# Side-chain swaps in a minibinder for the phosphohistidine phosphatase SixA

The site on SixA, a phosphohistidine phosphatase from Verrucomicrobiota, poses a mixed chemical problem. Leucines and phenylalanines from helices and a strand form a greasy surface, with lysine and arginine side chains around it. A binder has to cover the nonpolar part without stranding those charges or burying backbone groups that lack a hydrogen-bond partner.

The target sequence, which may be one domain of the protein: MTGDTQAGKTSLHRMVLFFLRHAEAERDAETDFARKLTSKGVDQAEKAGKFLLRLGIVPDVILTSPLVRARQTAKIVADRLGDMEATEVPWLAAGMAPETYLREIQEYSKNESVMVVGHEPDFSETIAYLLGLPDPDALKIRKTTLTAIQLGEIEPGKAQLQFLVPARLM

The starting minibinder, 77 residues long: MKVKARLRPLAKEKGIYELTIKIDDEEIDILFNTKAKNVKEILEEIKEGFESMGLEDAVEIIEYLLENGYIEVEEEQ

Structure prediction before any mutation:
């Protein structure tokens, strides 16, 4: 094996992805985009932030759907984790395809951990895609559920589940 | 009050299982990895995980299931 034309091999990057479904939102609003968290939803997001802190989990980056309920959830969690900033990205808006997530998350490949705050059924579909599960409907991702998966390779079916914990247990 | 649980493999080859716990009107779903082959070992692993996460209520639920619970085990597909 010579090195005259050999592309450099890098160590496998191990990234931890956290999926946080937005907390409970009010049903009444002028638009779906504008639906805000209920008081219960605020409490759920606070619990999620405390849970992360108790586990010693501080993501390198927090990304959020631009929808109000997701932004509010992300801000509550980010504030609890030491006044971090949560960055809005349009590709996390409701309707995100799994392939879109895989493509967009590559921009964060230098980070050790990334948390995304977003929606169902997007997260069930994306998590199943990354884990190689045959049926995304088998995932029951309730509001404020935190799912952690590890990627060695940014390819479908290659992720390893670390945990899925609903707010009720936090 | 009666606690029941269901253990379902989502991807047995990958060791991915779902534990569903029913307490009265609530249903709680948890996903985890395990190489354990039997229900008791699986529940012990889940309990250890909850302990490391400081999830006291969850630990109590698992201890109840280990001592007194009714656990339904589903086969994949």
């Amino acid at each position: 094996m010579t090195g005259d034309t050999q592309a450099g091999k890098t160590s496998l990057h191990r990234m931890v992805l956290f999926f946080l479904r937005h907390a409970e939102a009010e049903r009444d609003a002028e638009t779906d985009f504008a639906r805000k968290l209920t008081s219960k939803g605020v409490d759920q997001a606070e619990k999620a932030g405390k849970f992360l802190l108790r586990l010693g989990i501080v993501p390198d980056v927090i990304l959020t759907s631009p929808l109000v309920r997701a932004r509010q959830t992300a801000k509550i969690v980010a504030d609890r984790l030491g006044d971090m900033e949560a960055t809005e990205v349009p590709w996390l808006a409701a309707g995100m395809a799994p392939e879109t997530y895989l493509r967009e998350i590559q921009e964060y490949s230098k980070n050790e951990s990334v948390m995304v705050v977003g929606h169902e059924p997007d997260f069930s579909e994306t998590i199943a895609y990354l884990l190689g599960l045959p049926d995304p409907d088998a995932l029951k991702i309730r509001k404020t559920t935190l799912t952690a998966i590890q990627l060695g390779e940014i390819e479908p079916g290659k992720a390893q589940l670390q945990f899925l914990v609903p707010a009720r247990l936090m | 009050m009666k606690v029941k649980a269901r253990l379902r493999p989502l991807a047995k080859e990958k060791g991915i299982y779902e534990l569903t716990i029913k307490i009265d009107d609530e249903e709680i779903d948890i996903l985890f990895n395990t190489k354990a082959k039997n229900v008791k070992e699986i529940l012990e692993e889940i309990k250890e995980g909850f302990e490391s996460m400081g999830l006291e209520d969850a630990v109590e639920i698992i201890e109840y299931l280990l001592e007194n619970g009714y656990i339904e085990v589903e086969e994949e597909q």

All structures and changes in binding described here are computed, and none is measured.

In the starting model, the binder's third strand forms a backbone hydrogen bond from Leu31 to target Leu164. On the same strand, Glu26 pairs with target Arg168, and Glu27 and Asp29 with target Arg142. Binder Met53 lies against target Phe51, Leu55 and Phe163. Each design makes one swap in the parent, the best sequence up to that point.

## Design 1: serine in place of Arg6

With serine in place of Arg6, the calculation shows no preference, and the starting sequence remains the parent.

Arg6, on the binder's first strand, sits near the similarly charged target Lys140. Serine has no lasting contact with the target, and binder Glu27 gains a salt bridge to Lys140. Removing a like charge looks helpful, but the repulsion may be weak to begin with, since long, flexible side chains can turn toward water.

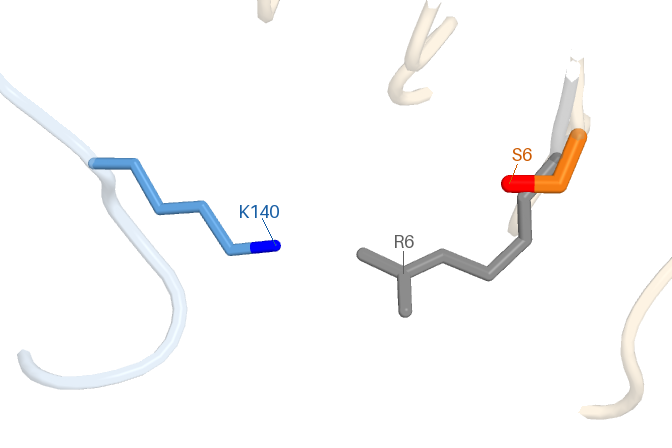
Serine in place of binder Arg6 near target Lys140, with the old side chain gray, the new one orange and the target blue. Throughout, dashed lines are the polar contacts of just the one model drawn; the text goes by what most predictions agree on, which may be fewer bonds.

## Design 2: glutamate in place of Asp57

Glutamate in place of Asp57 outperforms the parent in silico by a wide margin and becomes the new parent.

From the binder's second helix, aspartate makes no persistent contact with the target. Glutamate carries the same charge one methylene farther out and forms a salt bridge with target Arg168. Next door, binder Ala58 comes to rest against target Leu169. The extra reach probably accounts for much of the gain, and glutamate also tends to suit a helix better than aspartate does.

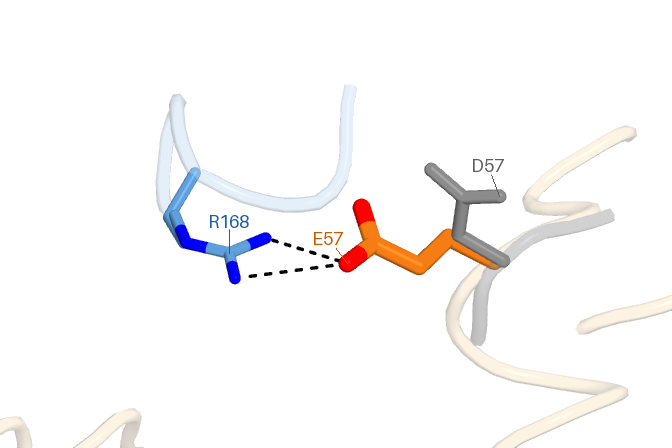
Glutamate in place of binder Asp57, shown with target Arg168.

## Design 3: leucine in place of Ile16

Putting leucine in place of Ile16 is predicted to be severely damaging, so isoleucine stays.

Ile16, on the second strand, leans on target Leu161. Leucine keeps that contact and adds target Leu133, while binder Leu31 picks up target Leu139. However, the backbone hydrogen bond between Leu31 and target Leu164 disappears. So do binder Lys14's contact with target Gly132 and the parent's salt bridge from binder Glu18 to target Lys140. Moving the side chain's branch point appears to shift how the sheet sits on the target, at a cost the new nonpolar contacts do not repay.

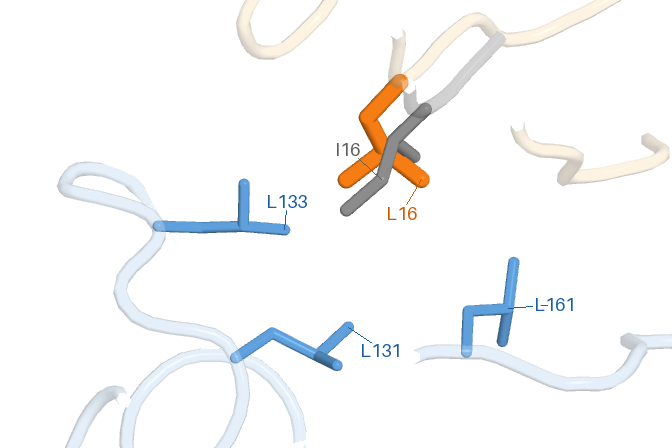
Leucine in place of binder Ile16, with target Leu131, Leu133 and Leu161.

## Design 4: phenylalanine in place of Met53

The calculation strongly disfavors phenylalanine in place of Met53, and the parent keeps its methionine.

In the parent, this residue of the first helix nestles among target Phe51, Leu55, Phe163 and Val165. Phenylalanine retains only Leu55. An aromatic ring might seem a natural partner for this patch, but it is broad and rigid, and it probably cannot follow the path of methionine's slender, flexible chain.

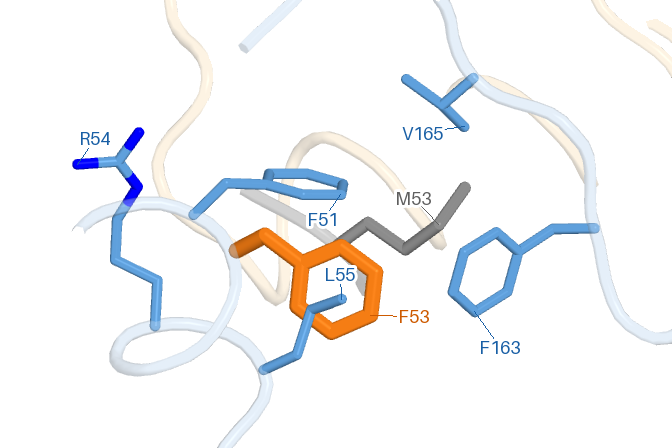
Phenylalanine in place of binder Met53, with target Phe51, Arg54, Leu55, Phe163 and Val165.

## Design 5: alanine in place of Ile16

Alanine in place of Ile16 underperforms badly in silico and is dropped.

Alanine still touches target Leu161, and new hydrogen bonds reach the target backbone, from binder Arg8 to Ala138 and from binder Lys14 to Leu131 and Gly157. Yet, as with leucine, Lys14 leaves target Gly132 and binder Glu18 loses target Lys140. These shared losses suggest that isoleucine's bulk and β-branched shape, well suited to a strand, help hold the neighboring side chains in position.

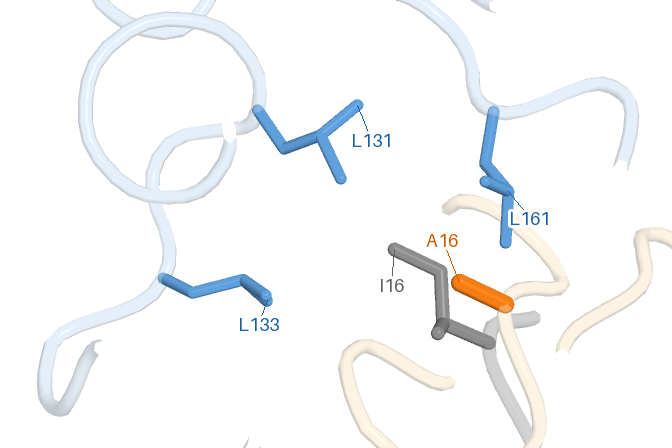
Alanine in place of binder Ile16, with target Leu131, Leu133 and Leu161.

## Design 6: glutamine in place of Lys14

Glutamine in place of Lys14 is disfavored by the calculation, leaving the parent unchanged.

Lys14 extends from a binder loop and lies across target Gly132. Glutamine trades this contact for a hydrogen bond to the backbone of target Leu131, and binder Leu31 gains contact with target Leu161. A neutral amide may be a poorer match for this stretch of backbone than lysine's longer chain and charged tip.

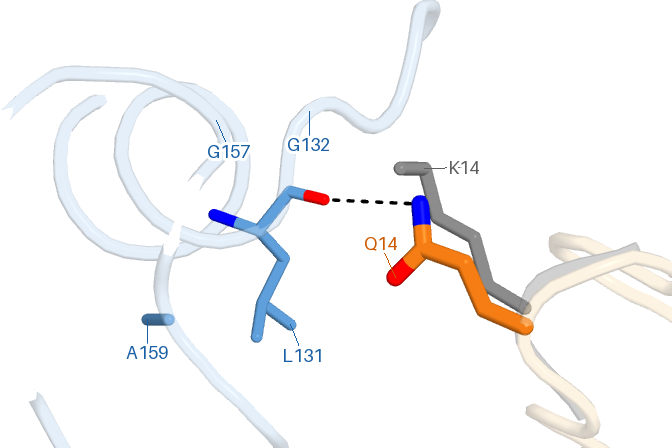
Glutamine in place of binder Lys14, with target Leu131, Gly132, Gly157 and Ala159.

## Design 7: tyrosine in place of Phe32

With tyrosine in place of Phe32, the design underperforms in silico and is set aside.

Either ring, on the third strand, only grazes target Leu161 and Gln162, and binder Leu31 again gains Leu161. These contacts do not explain the loss. The added hydroxyl may be awkward to accommodate within the binder itself.

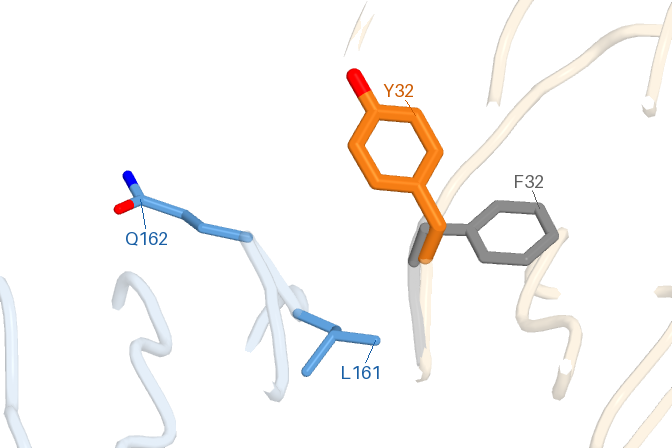
Tyrosine in place of binder Phe32, beside target Leu161 and Gln162.

## Design 8: isoleucine in place of Met53

Isoleucine in place of Met53 is predicted to be damaging, and methionine is retained.

Isoleucine holds on to target Phe51 and Leu55 but misses Phe163 and Val165. Nearby, binder Leu55 loses target Val165, and binder Ala58 loses target Leu169. Both the ring and this shorter, branched chain give up Phe163 and Val165, which suggests that the patch calls for reach and flexibility as well as hydrophobicity.

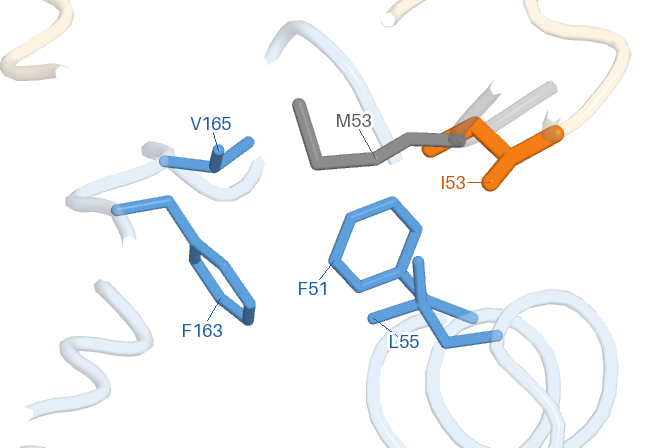
Isoleucine in place of binder Met53, with target Phe51, Leu55, Phe163 and Val165.

## Design 9: methionine in place of Glu57

The calculation disfavors methionine in place of Glu57, so glutamate carries forward.

Methionine is long enough to lie against target Arg168 but cannot form the salt bridge. Aspartate offers charge without the reach, and methionine offers reach without the charge. Glutamate's advantage over each implies that both properties matter.

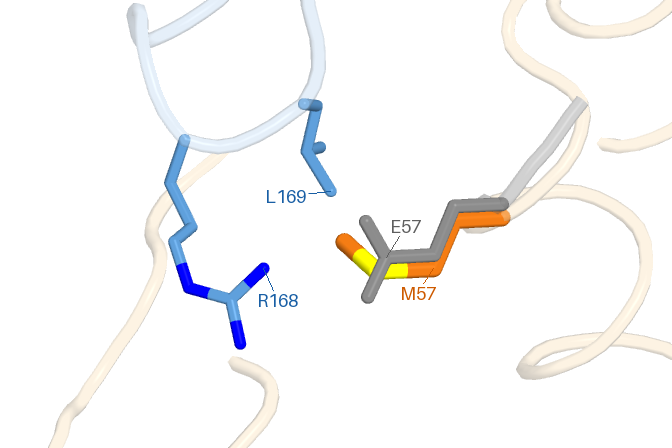
Methionine in place of binder Glu57, with target Arg168 and Leu169.

## Design 10: leucine in place of Ile71

Leucine in place of Ile71 underperforms the parent in silico and is not kept.

Neither residue engages the target from this position on the fourth strand, and the only interface change is that binder Leu31 meets target Leu161. The contacts leave the result unexplained, though losing a β-branched residue could unsettle the binder's own sheet.

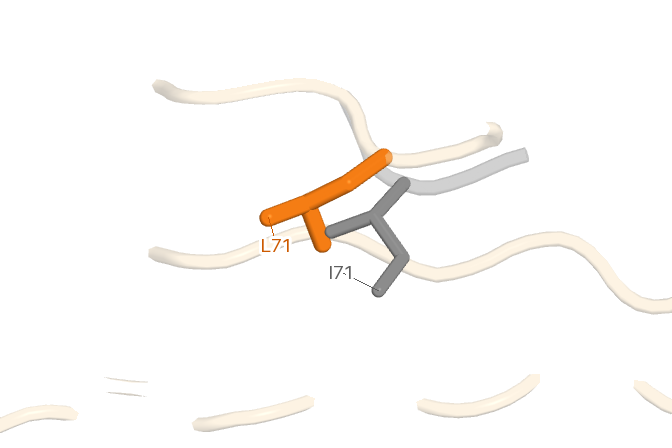
Leucine in place of binder Ile71, with no target residue near enough to draw.

## Design 11: valine in place of Ile30

Valine in place of Ile30 is predicted to be advantageous, and this design, which also carries Glu57, becomes the parent.

Ile30, on the third strand, presses against target Leu169. Valine, smaller by a methylene, only brushes target Leu164, Val165, Pro166 and Leu169. Meanwhile, binder Met53 gains a backbone hydrogen bond to target Arg54, and binder Leu31 contacts target Leu161. Trimming the side chain while keeping its β-branch may let the surrounding residues settle more closely. The Leu31 contact is unlikely to be the whole explanation, because it also appears in disfavored designs.

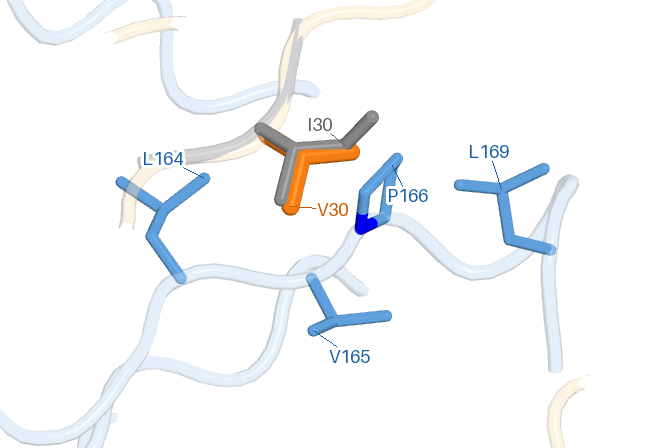
Valine in place of binder Ile30, with target Leu164, Val165, Pro166 and Leu169.

## Design 12: leucine in place of Ile28

Leucine in place of Ile28 is disfavored by the calculation, and the Val30 parent stands.

Ile28, also on the third strand, rests against target Arg168 and Leu169. Leucine keeps both and adds target Arg142, while binder Leu55 reaches target Met170. But binder Glu26 abandons target Arg168 to pair with Arg142, and binder Glu18 loses its salt bridge to target Lys140. The altered shape seems to rearrange the surrounding charge pairs for the worse.

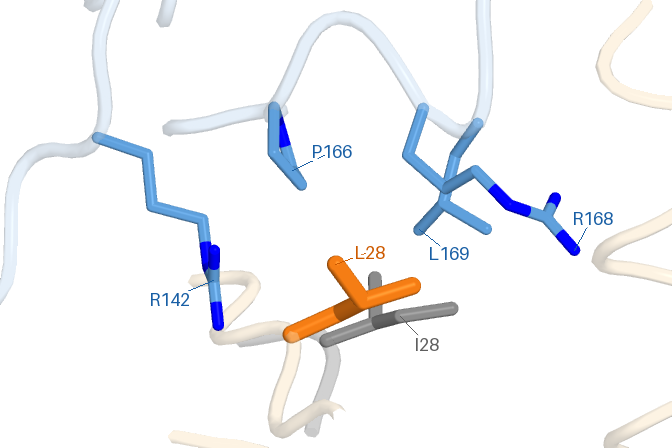
Leucine in place of binder Ile28, with target Arg142, Pro166, Arg168 and Leu169.

## Design 13: phenylalanine in place of Lys14

Phenylalanine in place of Lys14 is predicted to be highly damaging and is discarded.

In the current parent, Lys14 both lies across target Gly132 and donates a hydrogen bond to the backbone of target Leu131. Phenylalanine gives up both for contact with target Leu133. The ring finds a nonpolar neighbor but probably leaves the backbone carbonyl without a good partner.

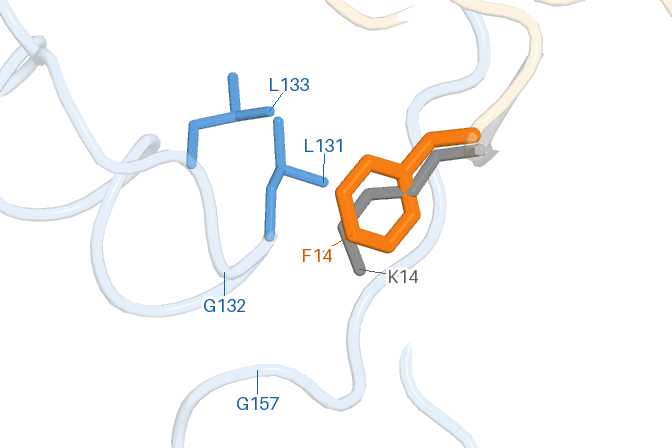
Phenylalanine in place of binder Lys14, with target Leu131, Gly132, Leu133 and Gly157.

## Design 14: alanine in place of Tyr70

Alanine in place of Tyr70 is predicted to be tolerated, with no clear gain, so the parent keeps tyrosine.

This binder loop position has no sustained contact with the target in either form, which fits the indifference to losing a large ring. The result says little about the binder's own stability.

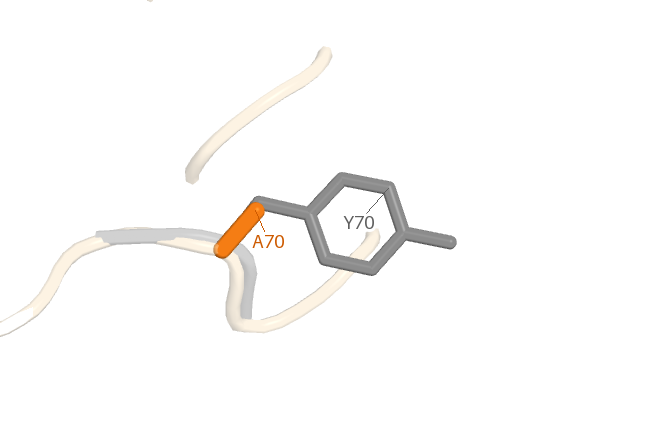
Alanine in place of binder Tyr70, with no target residue within drawing range.

## Design 15: leucine in place of Lys14

The calculation heavily disfavors leucine in place of Lys14, and lysine stays.

Leucine only skims target Leu131, Gly132 and Leu133, losing both the hydrogen bond and the closer fit against Gly132. Both nonpolar replacements incur large predicted losses, while glutamine, compared with an earlier parent, incurs a more moderate one. The pattern suggests that this spot wants a hydrogen-bond donor, preferably a long, charged one.

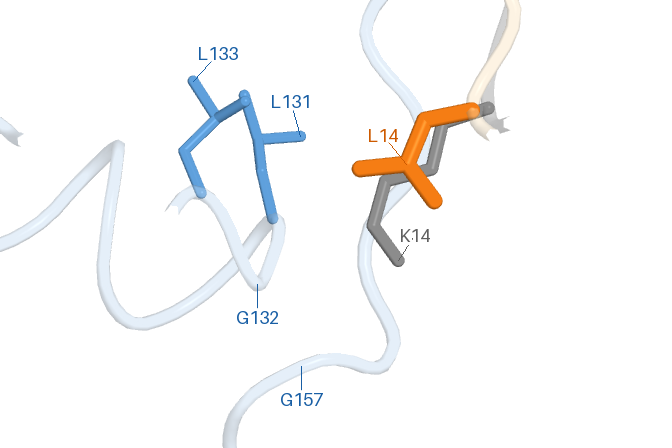
Leucine in place of binder Lys14, with target Leu131, Gly132, Leu133 and Gly157.

## Design 16: valine in place of Ile28

Valine in place of Ile28 underperforms in silico, so isoleucine is kept.

Valine touches the same target residues, Arg168 and Leu169, so the contacts offer no direct explanation. It may simply cover them less fully. Since leucine is also disfavored, the position appears to need isoleucine's size and shape together, and the trim that helps at position 30 does not transfer.

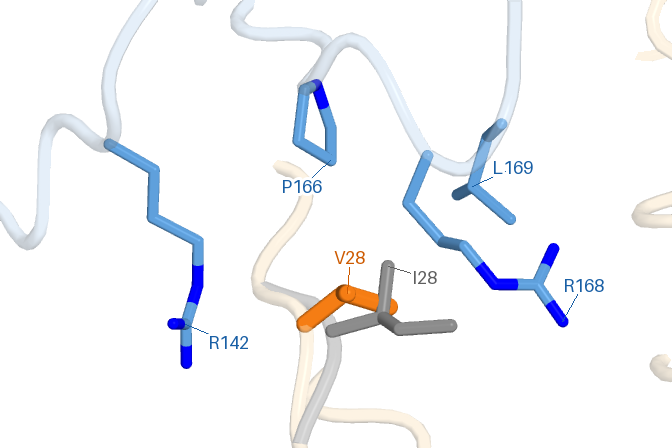
Valine in place of binder Ile28, with target Arg142, Pro166, Arg168 and Leu169.

## The best design and what SixA wants from a binder

Design 11 is the best overall, with glutamate in place of Asp57 and valine in place of Ile30. It far outperforms the starting binder in silico, and its interface is predicted with confidence.

Its sequence: MKVKARLRPLAKEKGIYELTIKIDDEEIDVLFNTKAKNVKEILEEIKEGFESMGLEEAVEIIEYLLENGYIEVEEEQ

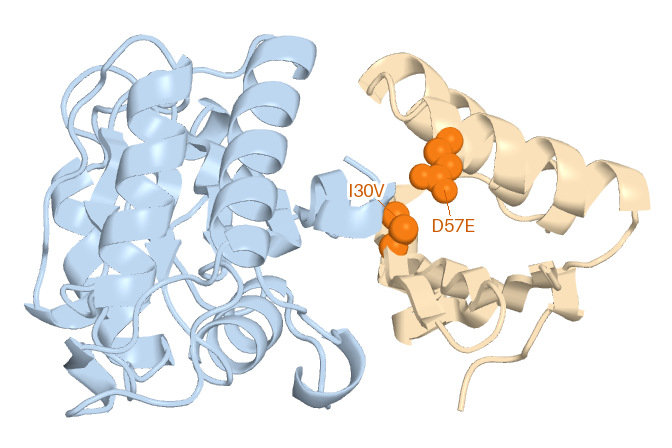
The final complex, with the target pale blue, the binder pale orange and the swapped side chains, Val30 and Glu57, as orange spheres.

The predictions favor a binder whose nonpolar side chains match the target in shape. At position 53 that means a flexible methionine reaching target Phe51, Leu55, Phe163 and Val165. On the strands it means isoleucine at 16 against target Leu161, isoleucine at 28 against target Arg168 and Leu169, and the smaller valine at 30.

Around this core, they favor a glutamate at 57 that reaches target Arg168 and a lysine at 14 that meets the backbone of target Leu131 and Gly132. The model also retains Leu31's backbone hydrogen bond to target Leu164 and salt bridges from binder Glu18, Glu26 and Asp29 to target Lys140, Arg168 and Arg142, respectively, though none of these binder residues is swapped directly.

The calculation argues against nonpolar residues at 14 or 57, a ring or β-branch at 53, and leucine for isoleucine on the strands. Phenylalanine is preferred to tyrosine at 32, while the swaps tried at 6 and 70 make little difference. Throughout, a new contact is no guarantee of better predicted binding, especially when it comes at the cost of existing hydrogen bonds or charge pairs.